# Side-chain swaps in an antibody Fv modelled against Microcystis cytidine deaminase

Target, cytidine deaminase from Microcystis: MTLSEQERQQLCDTAREVAKLSYSPYSRFRVGAAVLTDKKIYAGTNVENASYGLSLCAERATLAQIIAAGDREVRAIAIACIDGKNDISQLTPCGACRQWIAELAPQAEIIVCGTQQNYRFNLSDLLPFSFRF

Starting Fv: VH: DVQLQESGPSLVKPSQTLSLTCSVTGDDISHQAWSWIRKFPGNRLEYMGYVGYDGDSGYNPSLKSRISITRDTSKNQYYLDLNSVTTEDTATYYCANGELEYWGQGTLVTVSA VL: DIVLTQSPATLSVTPGNSVSLSCRASQSVGNLLHWYQQKSHESPRLLIKYAKRLESGIPSRFSGSGSGTDFTLSINSVETEDFGMYFCQQPIKNPYTFGGGTKLEIK

This is the structural model for those sequences.
Amino acid sequence: MTLSEQERQQLCDTAREVAKLSYSPYSRFRVGAAVLTDKKIYAGTNVENASYGLSLCAERATLAQIIAAGDREVRAIAIACIDGKNDISQLTPCGACRQWIAELAPQAEIIVCGTQQNYRFNLSDLLPFSFRF
Amino acid sequence: DVQLQESGPSLVKPSQTLSLTCSVTGDDISHQAWSWIRKFPGNRLEYMGYVGYDGDSGYNPSLKSRISITRDTSKNQYYLDLNSVTTEDTATYYCANGELEYWGQGTLVTVSA
Amino acid sequence: DIVLTQSPATLSVTPGNSVSLSCRASQSVGNLLHWYQQKSHESPRLLIKYAKRLESGIPSRFSGSGSGTDFTLSINSVETEDFGMYFCQQPIKNPYTFGGGTKLEIK
């Protein structure tokens, strides 16, 4: 479903604001996610662990909240990192997050909120973990 | 709904600073990035740089020593300053949003003695 | 910088015929390639984002294809309003760059 530019802007602002609450002591990169459903906006952050395999991406943390709230109809997922200058290769969903999005929100618009612009993908457009084309 | 309008001088002398203003209506400029692009005679387009949603700027490395892009959120305007111009800086200058979806009409700036 | 090379530099076409415009990137840009039209005395107009996504209000005779380094803009049954300049643009790395353009003109 197509979002308005106002909705995209609100989601990116929300993702940037919630990123300030991130638990990211190891990478020091604070990441936020804002997810729009038919009902409301959910927000979440990355939660790191000293064992990096146990870390939780902002996208997955937010999708878990939505399921726990009994909500299902995800329209959009916005992701932002507020530390450093990030290019798109650093902000696209990782493989685990892509699998969760495929399962739980296959039709959602994915918004990568960058400093220079916001990027808009659907799931079929998702790039690998880096832009090594 | 979003409209951008360039303003500034149409003639600038070599070695001076080219200063342009982009006035934005229909959106709050603090919520996204805003860009400057120029089109040279002969139809070559050059991305010059931007001011980001956070107020930091990024520039084309070819211009980095001469360019400044800033904003004033209270006036909903952003600005281009290009120092030490030469005749090679003669171009039509466009303002645009960060995604390059909304463009101003463009303003021709001629650099001539 | 990522160099975008467009060919041909000029295309002459009789209205009603179809054309293809090429854009080749010096390194992979994935699907991050956009197409713009610029008619005389107008600002650039976004036609296609992400190689293939037609923007709202753009006629369906326009289409885009390609990924990585090789991209094509196709215009089926060119109309007189389609004449002008066409540019490809990459937003993957700063500085954003444009192709040198293809001029579409009446034969």

The site spans a helix bearing Gln9 and Arg16, the loop around Thr115 to Gln117, the following strand from Asn118 to Phe121, and nearby Ile88 and Asp125. None of these antibodies has been made or assayed, and all structures and binding effects are computed.

Numbering is sequential along each chain. Binder residues are marked heavy or light, and unmarked residues belong to the target. Each design is compared with the parent sequence, the best one up to that point.

## Heavy H31S

Heavy His31, in CDR-H1, rests against Gln9. H31S seems to leave predicted affinity intact, and the parent sequence stays. Serine only grazes Glu5 and Gln9, while heavy Tyr53 gains a hydrogen bond to Arg16 and heavy Glu99 a salt bridge to Arg120. These may offset the lost packing.

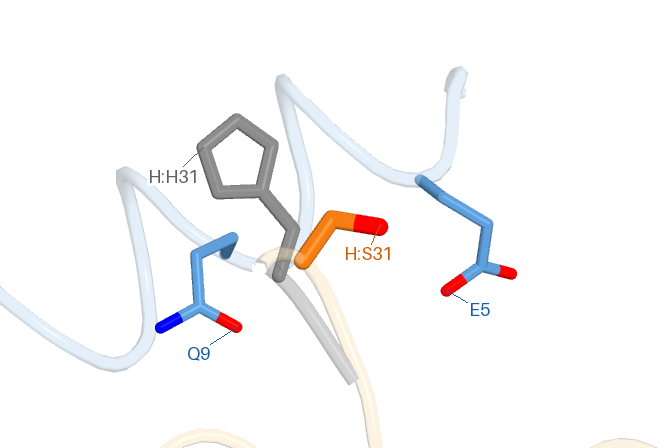
Heavy H31S near Glu5 and Gln9, with the old binder laid onto the new pose; close-ups show old side chains gray, new ones orange and target residues blue. Each close-up shows one of several predicted models, with close polar atoms joined by dashes; only those that persist from model to model count as bonds in the text.

## Heavy Y50T/G52H/E99H with light R53L

Heavy Tyr50 packs against Thr115 and Gln116, heavy Gly52 skims Thr115, and heavy Glu99 lies against Gln117, near the like-charged Glu5. Light Arg53 bonds to the Arg120 backbone and pairs with Asp125. Adding these swaps is expected to make binding much weaker, so they are dropped. The variant cannot be placed reliably on the target. Losing an aromatic ring and a salt bridge together could be responsible, but no swap is isolated.

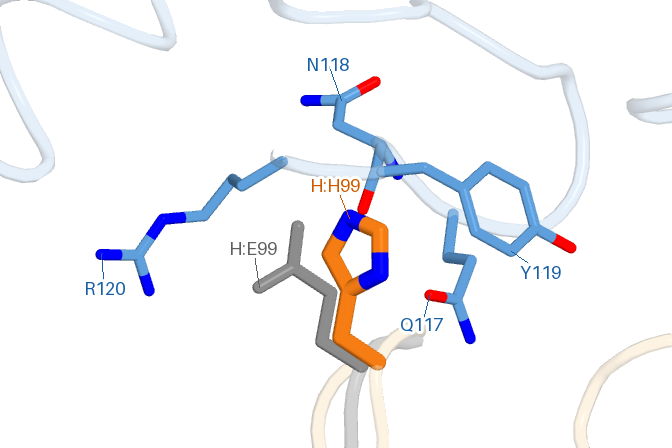
Heavy E99H near Gln117 to Arg120, with the variant laid onto the earlier design's pose.

## Light Y50R

Light Tyr50, in CDR-L2, hydrogen-bonds to the Arg120 backbone and lies against Arg120 and Phe121. The Y50R variant gives a large predicted affinity loss and is discarded. No dependable binding geometry emerges. Arginine probably fits poorly because it removes the ring and adds positive charge beside Arg120.

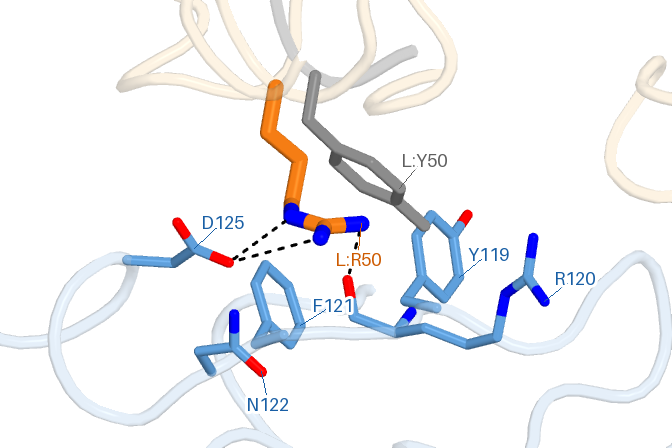
Light Y50R beside Tyr119 to Asn122 and Asp125.

## Heavy A33G

Heavy Ala33, in CDR-H1, presses on Gln116. For the A33G variant, predicted affinity rises sharply, and it becomes the parent sequence. Glycine hardly reaches Thr115 and Gln116, but heavy Tyr53 gains a backbone-to-backbone hydrogen bond with Thr115, light Tyr96 bonds to Gln116, and heavy Glu99 no longer sits near Glu5. Removing the methyl group may let the target loop settle more favorably.

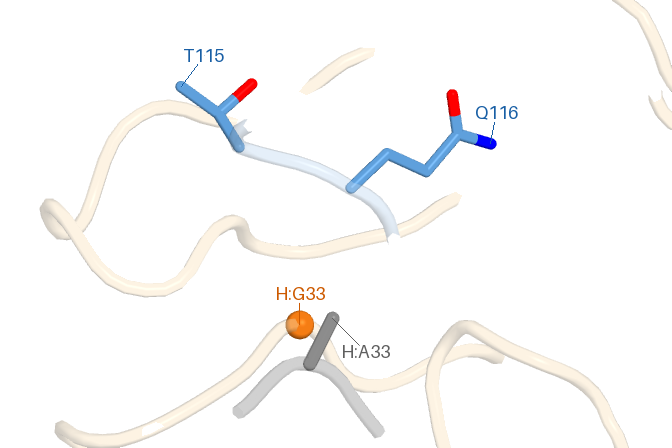
Heavy A33G beside Thr115 and Gln116.

## Light N31F

Light Asn31, in CDR-L1, makes glancing contact with Phe121 and Asp125. The predicted effect of N31F is weaker binding, so the parent sequence stands. The ring packs against both residues, but light Leu32 loses its contact with Tyr119. The added bulk may displace a neighbor's packing in this setting.

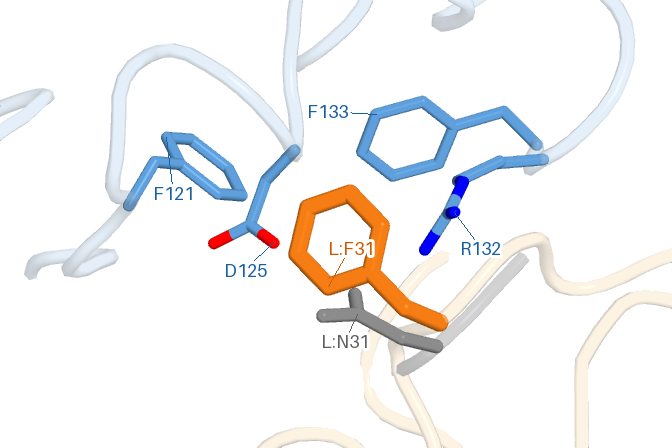
Light N31F with Phe121, Asp125, Arg132 and Phe133.

## Heavy D27K

Heavy Asp27, in CDR-H1, has no lasting contact with the target. D27K is predicted to improve binding and is carried forward. Lysine forms a salt bridge with Glu5, and heavy His31 now packs against and bonds to Asp13. A positive charge plausibly suits this acidic stretch of helix, outweighing hydrogen bonds the light chain loses to Gln116 and Gln117.

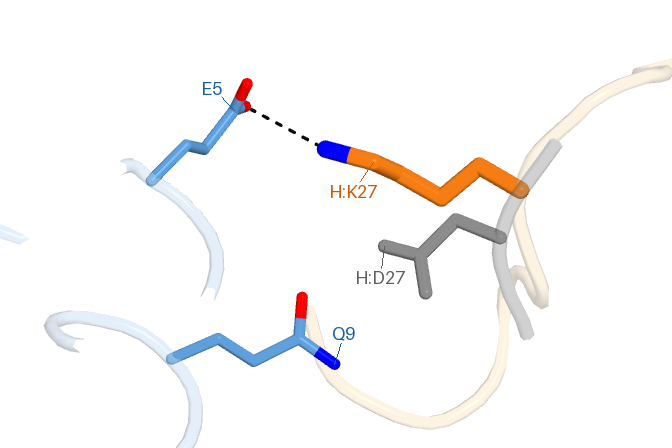
Heavy D27K near Glu5 and Gln9.

## Heavy E99Y

Heavy Glu99, in CDR-H3, lies against Gln117 and hydrogen-bonds to the Asn118 backbone. E99Y seems to diminish modelled affinity greatly and is not kept. Tyrosine packs against and bonds to Asn118, but Glu5 loses its links to both heavy Lys27 and heavy Tyr102. The larger side chain may shift the heavy chain off the helix.

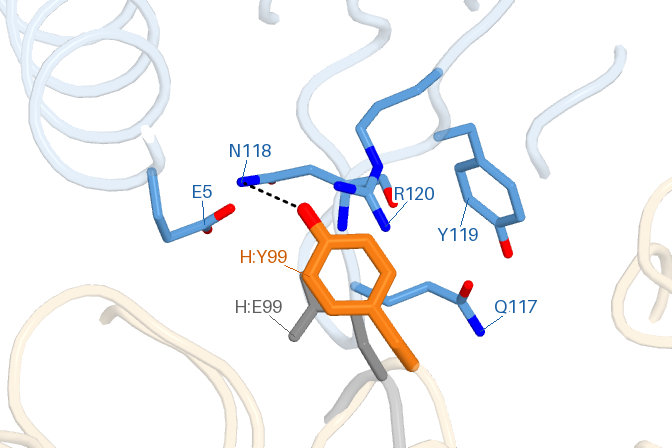
Heavy E99Y with Glu5 and Gln117 to Arg120.

## Light N94Q

Light Asn94, in CDR-L3, has no persistent partner in this parent sequence. Adding N94Q is expected to make binding no different, and it is set aside. The longer amide just brushes Gln116. Light Tyr96 gains hydrogen bonds to Gln116 and Tyr119, apparently without net benefit.

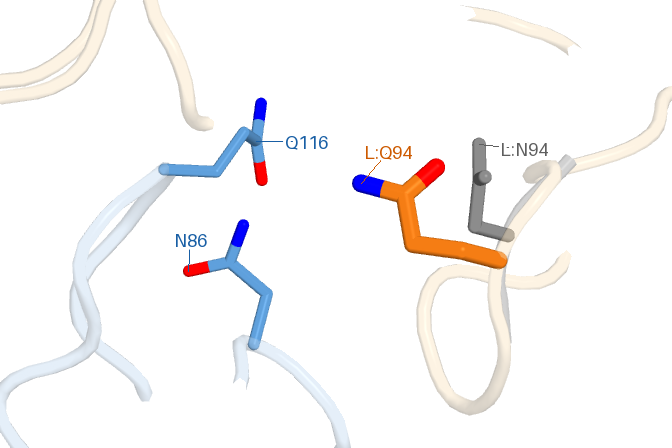
Light N94Q near Asn86 and Gln116.

## Heavy L100F

Heavy Leu100, in CDR-H3, does not consistently touch the target. L100F gives predicted affinity parity, leaving the parent sequence in place. Phenylalanine scarcely meets Gln116. Heavy Tyr47 and Tyr50 gain contacts with the Thr115–Gln116 segment, while heavy Ser35, light Leu32 and light Arg53 lose contacts, so the changes may cancel.

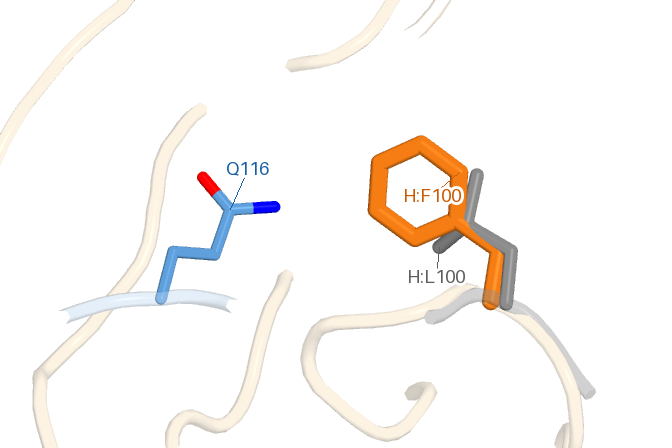
Heavy L100F beside Gln116.

## Heavy L100F with light G30E/N31F/N94Q

Heavy Leu100, light Gly30 and light Asn94 lack stable contacts, and light Asn31 grazes Phe121 and Asp125. For this variant, predicted affinity rises, and all four swaps enter the parent sequence.

Light Phe31 packs against Phe121 and Asp125, while light Leu32 gives up Phe121 but keeps Tyr119. Light Gln94 bonds to Gln116 and, through its backbone, to Asp87. Heavy Phe100 remains marginal, and light Glu30 finds no steady partner. Three of these swaps were neutral or harmful alone and G30E is untested alone, so the gain can be credited only to the combination.

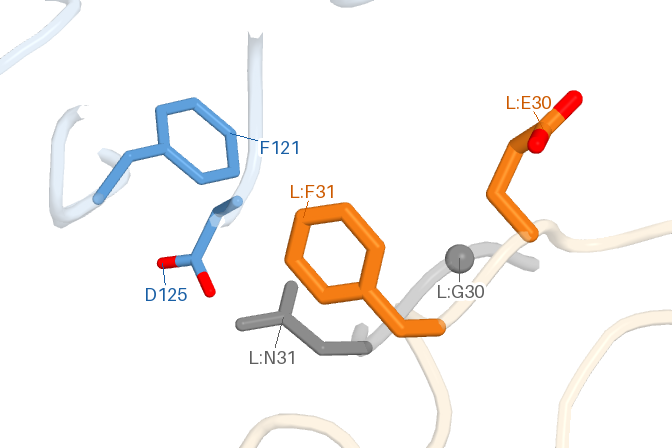
Light N31F and G30E near Phe121 and Asp125.

## Heavy G33Y

Heavy Gly33 sits at the edge of contact with Thr115 and Gln116. The computed effect of G33Y is that binding gets weaker, so glycine stays. Tyrosine packs along Gly114 to Gln117 and bonds to Arg16, Asn118 and the Gly114 backbone. However, the backbone bonds from heavy Tyr53 to Thr115 and from heavy His31 to Arg16 disappear. As with alanine, a side chain here seems to obstruct close backbone approach.

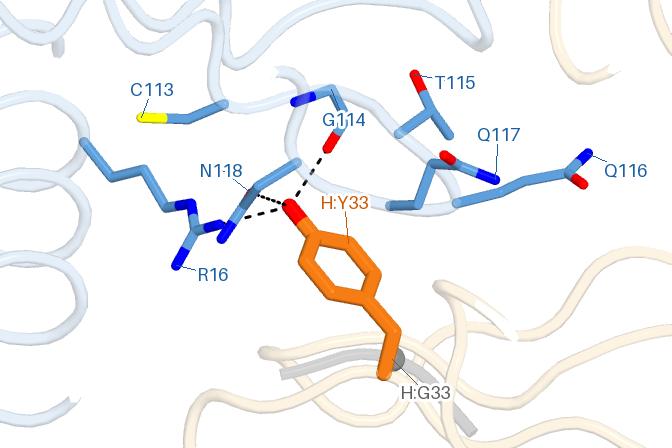
Heavy G33Y with Arg16 and Cys113 to Asn118.

## Heavy Y50L/S57F/Y102L with light I92L

Heavy Tyr50 covers Thr115 and Gln116, the heavy Ser57 backbone bonds to Lys85, heavy Tyr102 bonds to Glu5, and light Ile92 rests on Ile88. This set is predicted to impair binding severely and is rejected. Heavy Leu50 retains only Gln116, heavy Phe57 and Leu102 lose their predecessors' hydrogen bonds, and light Leu92 still meets Ile88. The Glu5 salt bridge and heavy Tyr47's hold on Gln116 also vanish. The accumulated polar losses may explain the drop.

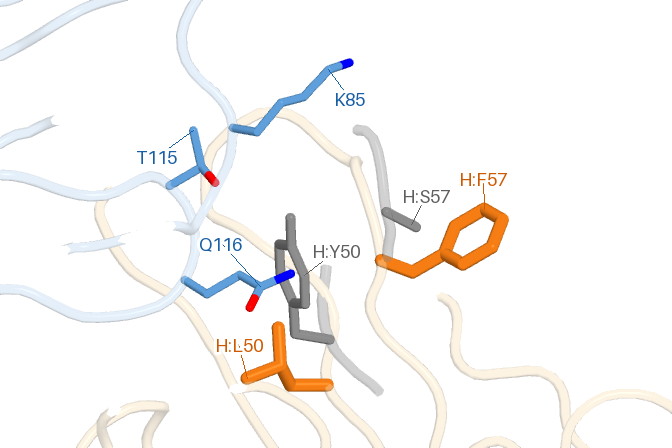
Heavy Y50L and S57F near Lys85, Thr115 and Gln116.

## Heavy K27D/D28S/D56E with light Q94D

Heavy Lys27 pairs with Glu5 and heavy Asp56 with Lys85, while heavy Asp28 has no regular partner. Light Gln94 bonds to Asp87 and Gln116. Together the swaps seem to diminish predicted affinity, and none is kept. Both salt bridges are gone, heavy Ser28 remains unengaged, and light Asp94 bonds to Asn86 instead. Reverting heavy Lys27 probably contributes, given its earlier solo result.

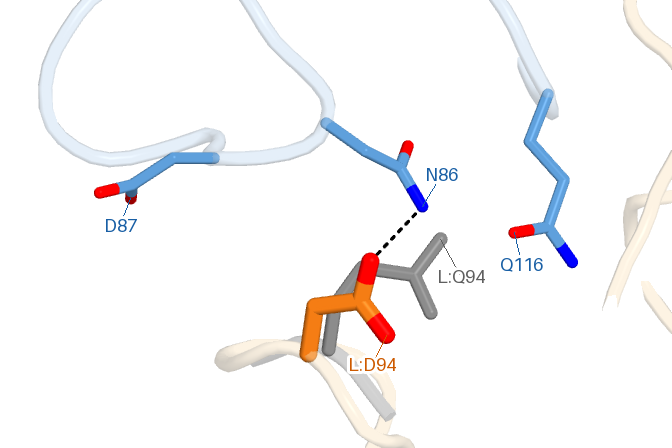
Light Q94D near Asn86, Asp87 and Gln116.

## Heavy Q32N/Y50F/Y53L/S57P

Heavy Gln32 skims Gln9, and heavy Tyr50 packs against Thr115 and Gln116. Heavy Tyr53 rests on Arg16 and Thr115, and heavy Ser57 bonds to Lys85. Adding these swaps is expected to make binding far weaker, so the parent sequence holds. Heavy Leu53 preserves the tyrosine's contacts and heavy Asn32 stays peripheral, but heavy Phe50 loses Thr115. Heavy Pro57, which has no backbone NH, loses Lys85. The Glu5 salt bridge and heavy His31's contacts with Asp13 and Arg16 also suffer, suggesting a broad shift that cannot be assigned to one swap.

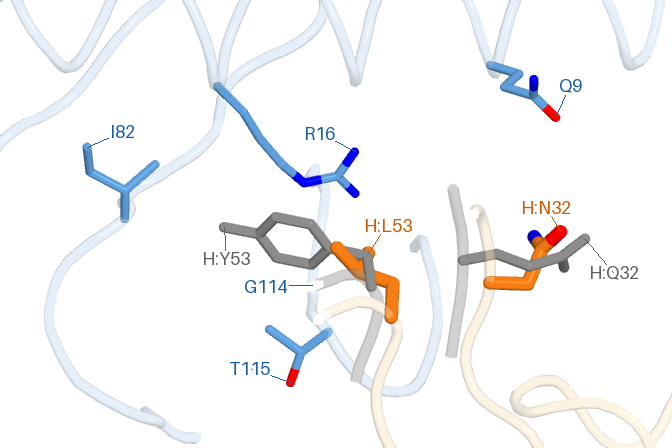
Heavy Y53L and Q32N with Gln9, Arg16, Ile82, Gly114 and Thr115.

## Heavy Q32L

Heavy Gln32, in CDR-H1, only brushes Gln9. Q32L gives predicted affinity parity and is not adopted. Leucine packs against Gln9 with no other contacts changing, so nonpolar contact with this polar residue appears to add little.

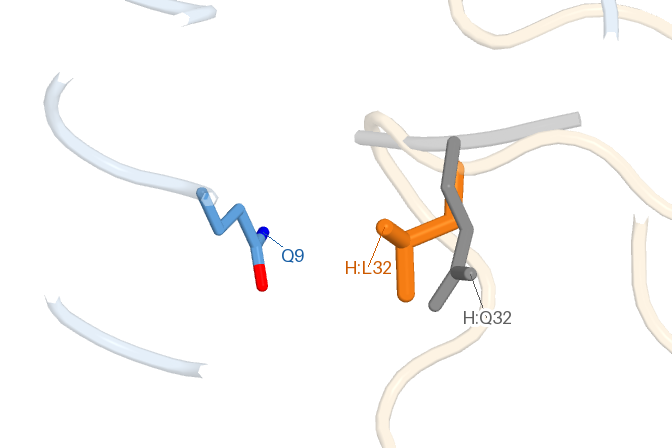
Heavy Q32L beside Gln9.

## The best design and what the target favors

The best design carries heavy D27K/A33G/L100F and light G30E/N31F/N94Q. It has a confidently modelled interface and is predicted to bind far better than the starting Fv.

Final Fv: VH: DVQLQESGPSLVKPSQTLSLTCSVTGKDISHQGWSWIRKFPGNRLEYMGYVGYDGDSGYNPSLKSRISITRDTSKNQYYLDLNSVTTEDTATYYCANGEFEYWGQGTLVTVSA VL: DIVLTQSPATLSVTPGNSVSLSCRASQSVEFLLHWYQQKSHESPRLLIKYAKRLESGIPSRFSGSGSGTDFTLSINSVETEDFGMYFCQQPIKQPYTFGGGTKLEIK

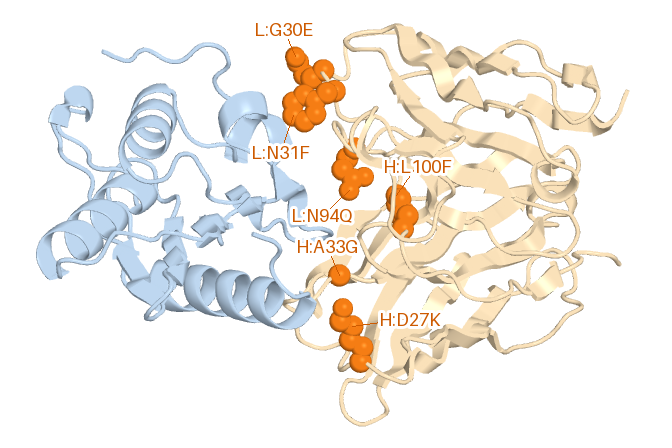
The final complex, with the target pale blue, the binder pale orange and side chains that differ from the start as orange spheres.

The predictions favor glycine at heavy 33, leaving room for the Thr115–Gln116 loop, and lysine at heavy 27, opposite Glu5. They also favor tyrosine at light 50, against the Arg120 backbone, and glutamate over tyrosine at heavy 99, beside Gln117 and Asn118.

Support is less direct for heavy Tyr50 on Thr115 and Gln116, heavy Tyr102 on Glu5, heavy Asp56 and Ser57 at Lys85, and light Arg53 at Asp125, since these are replaced only in groups. Light Phe31, light Gln94 and heavy Phe100 are favored only together with light Glu30.

The computed results argue against bulk at heavy 33 or 99, arginine at light 50, and removing several polar contacts at once. Extra packing is a poor trade here when it costs backbone hydrogen bonds or the Glu5 salt bridge.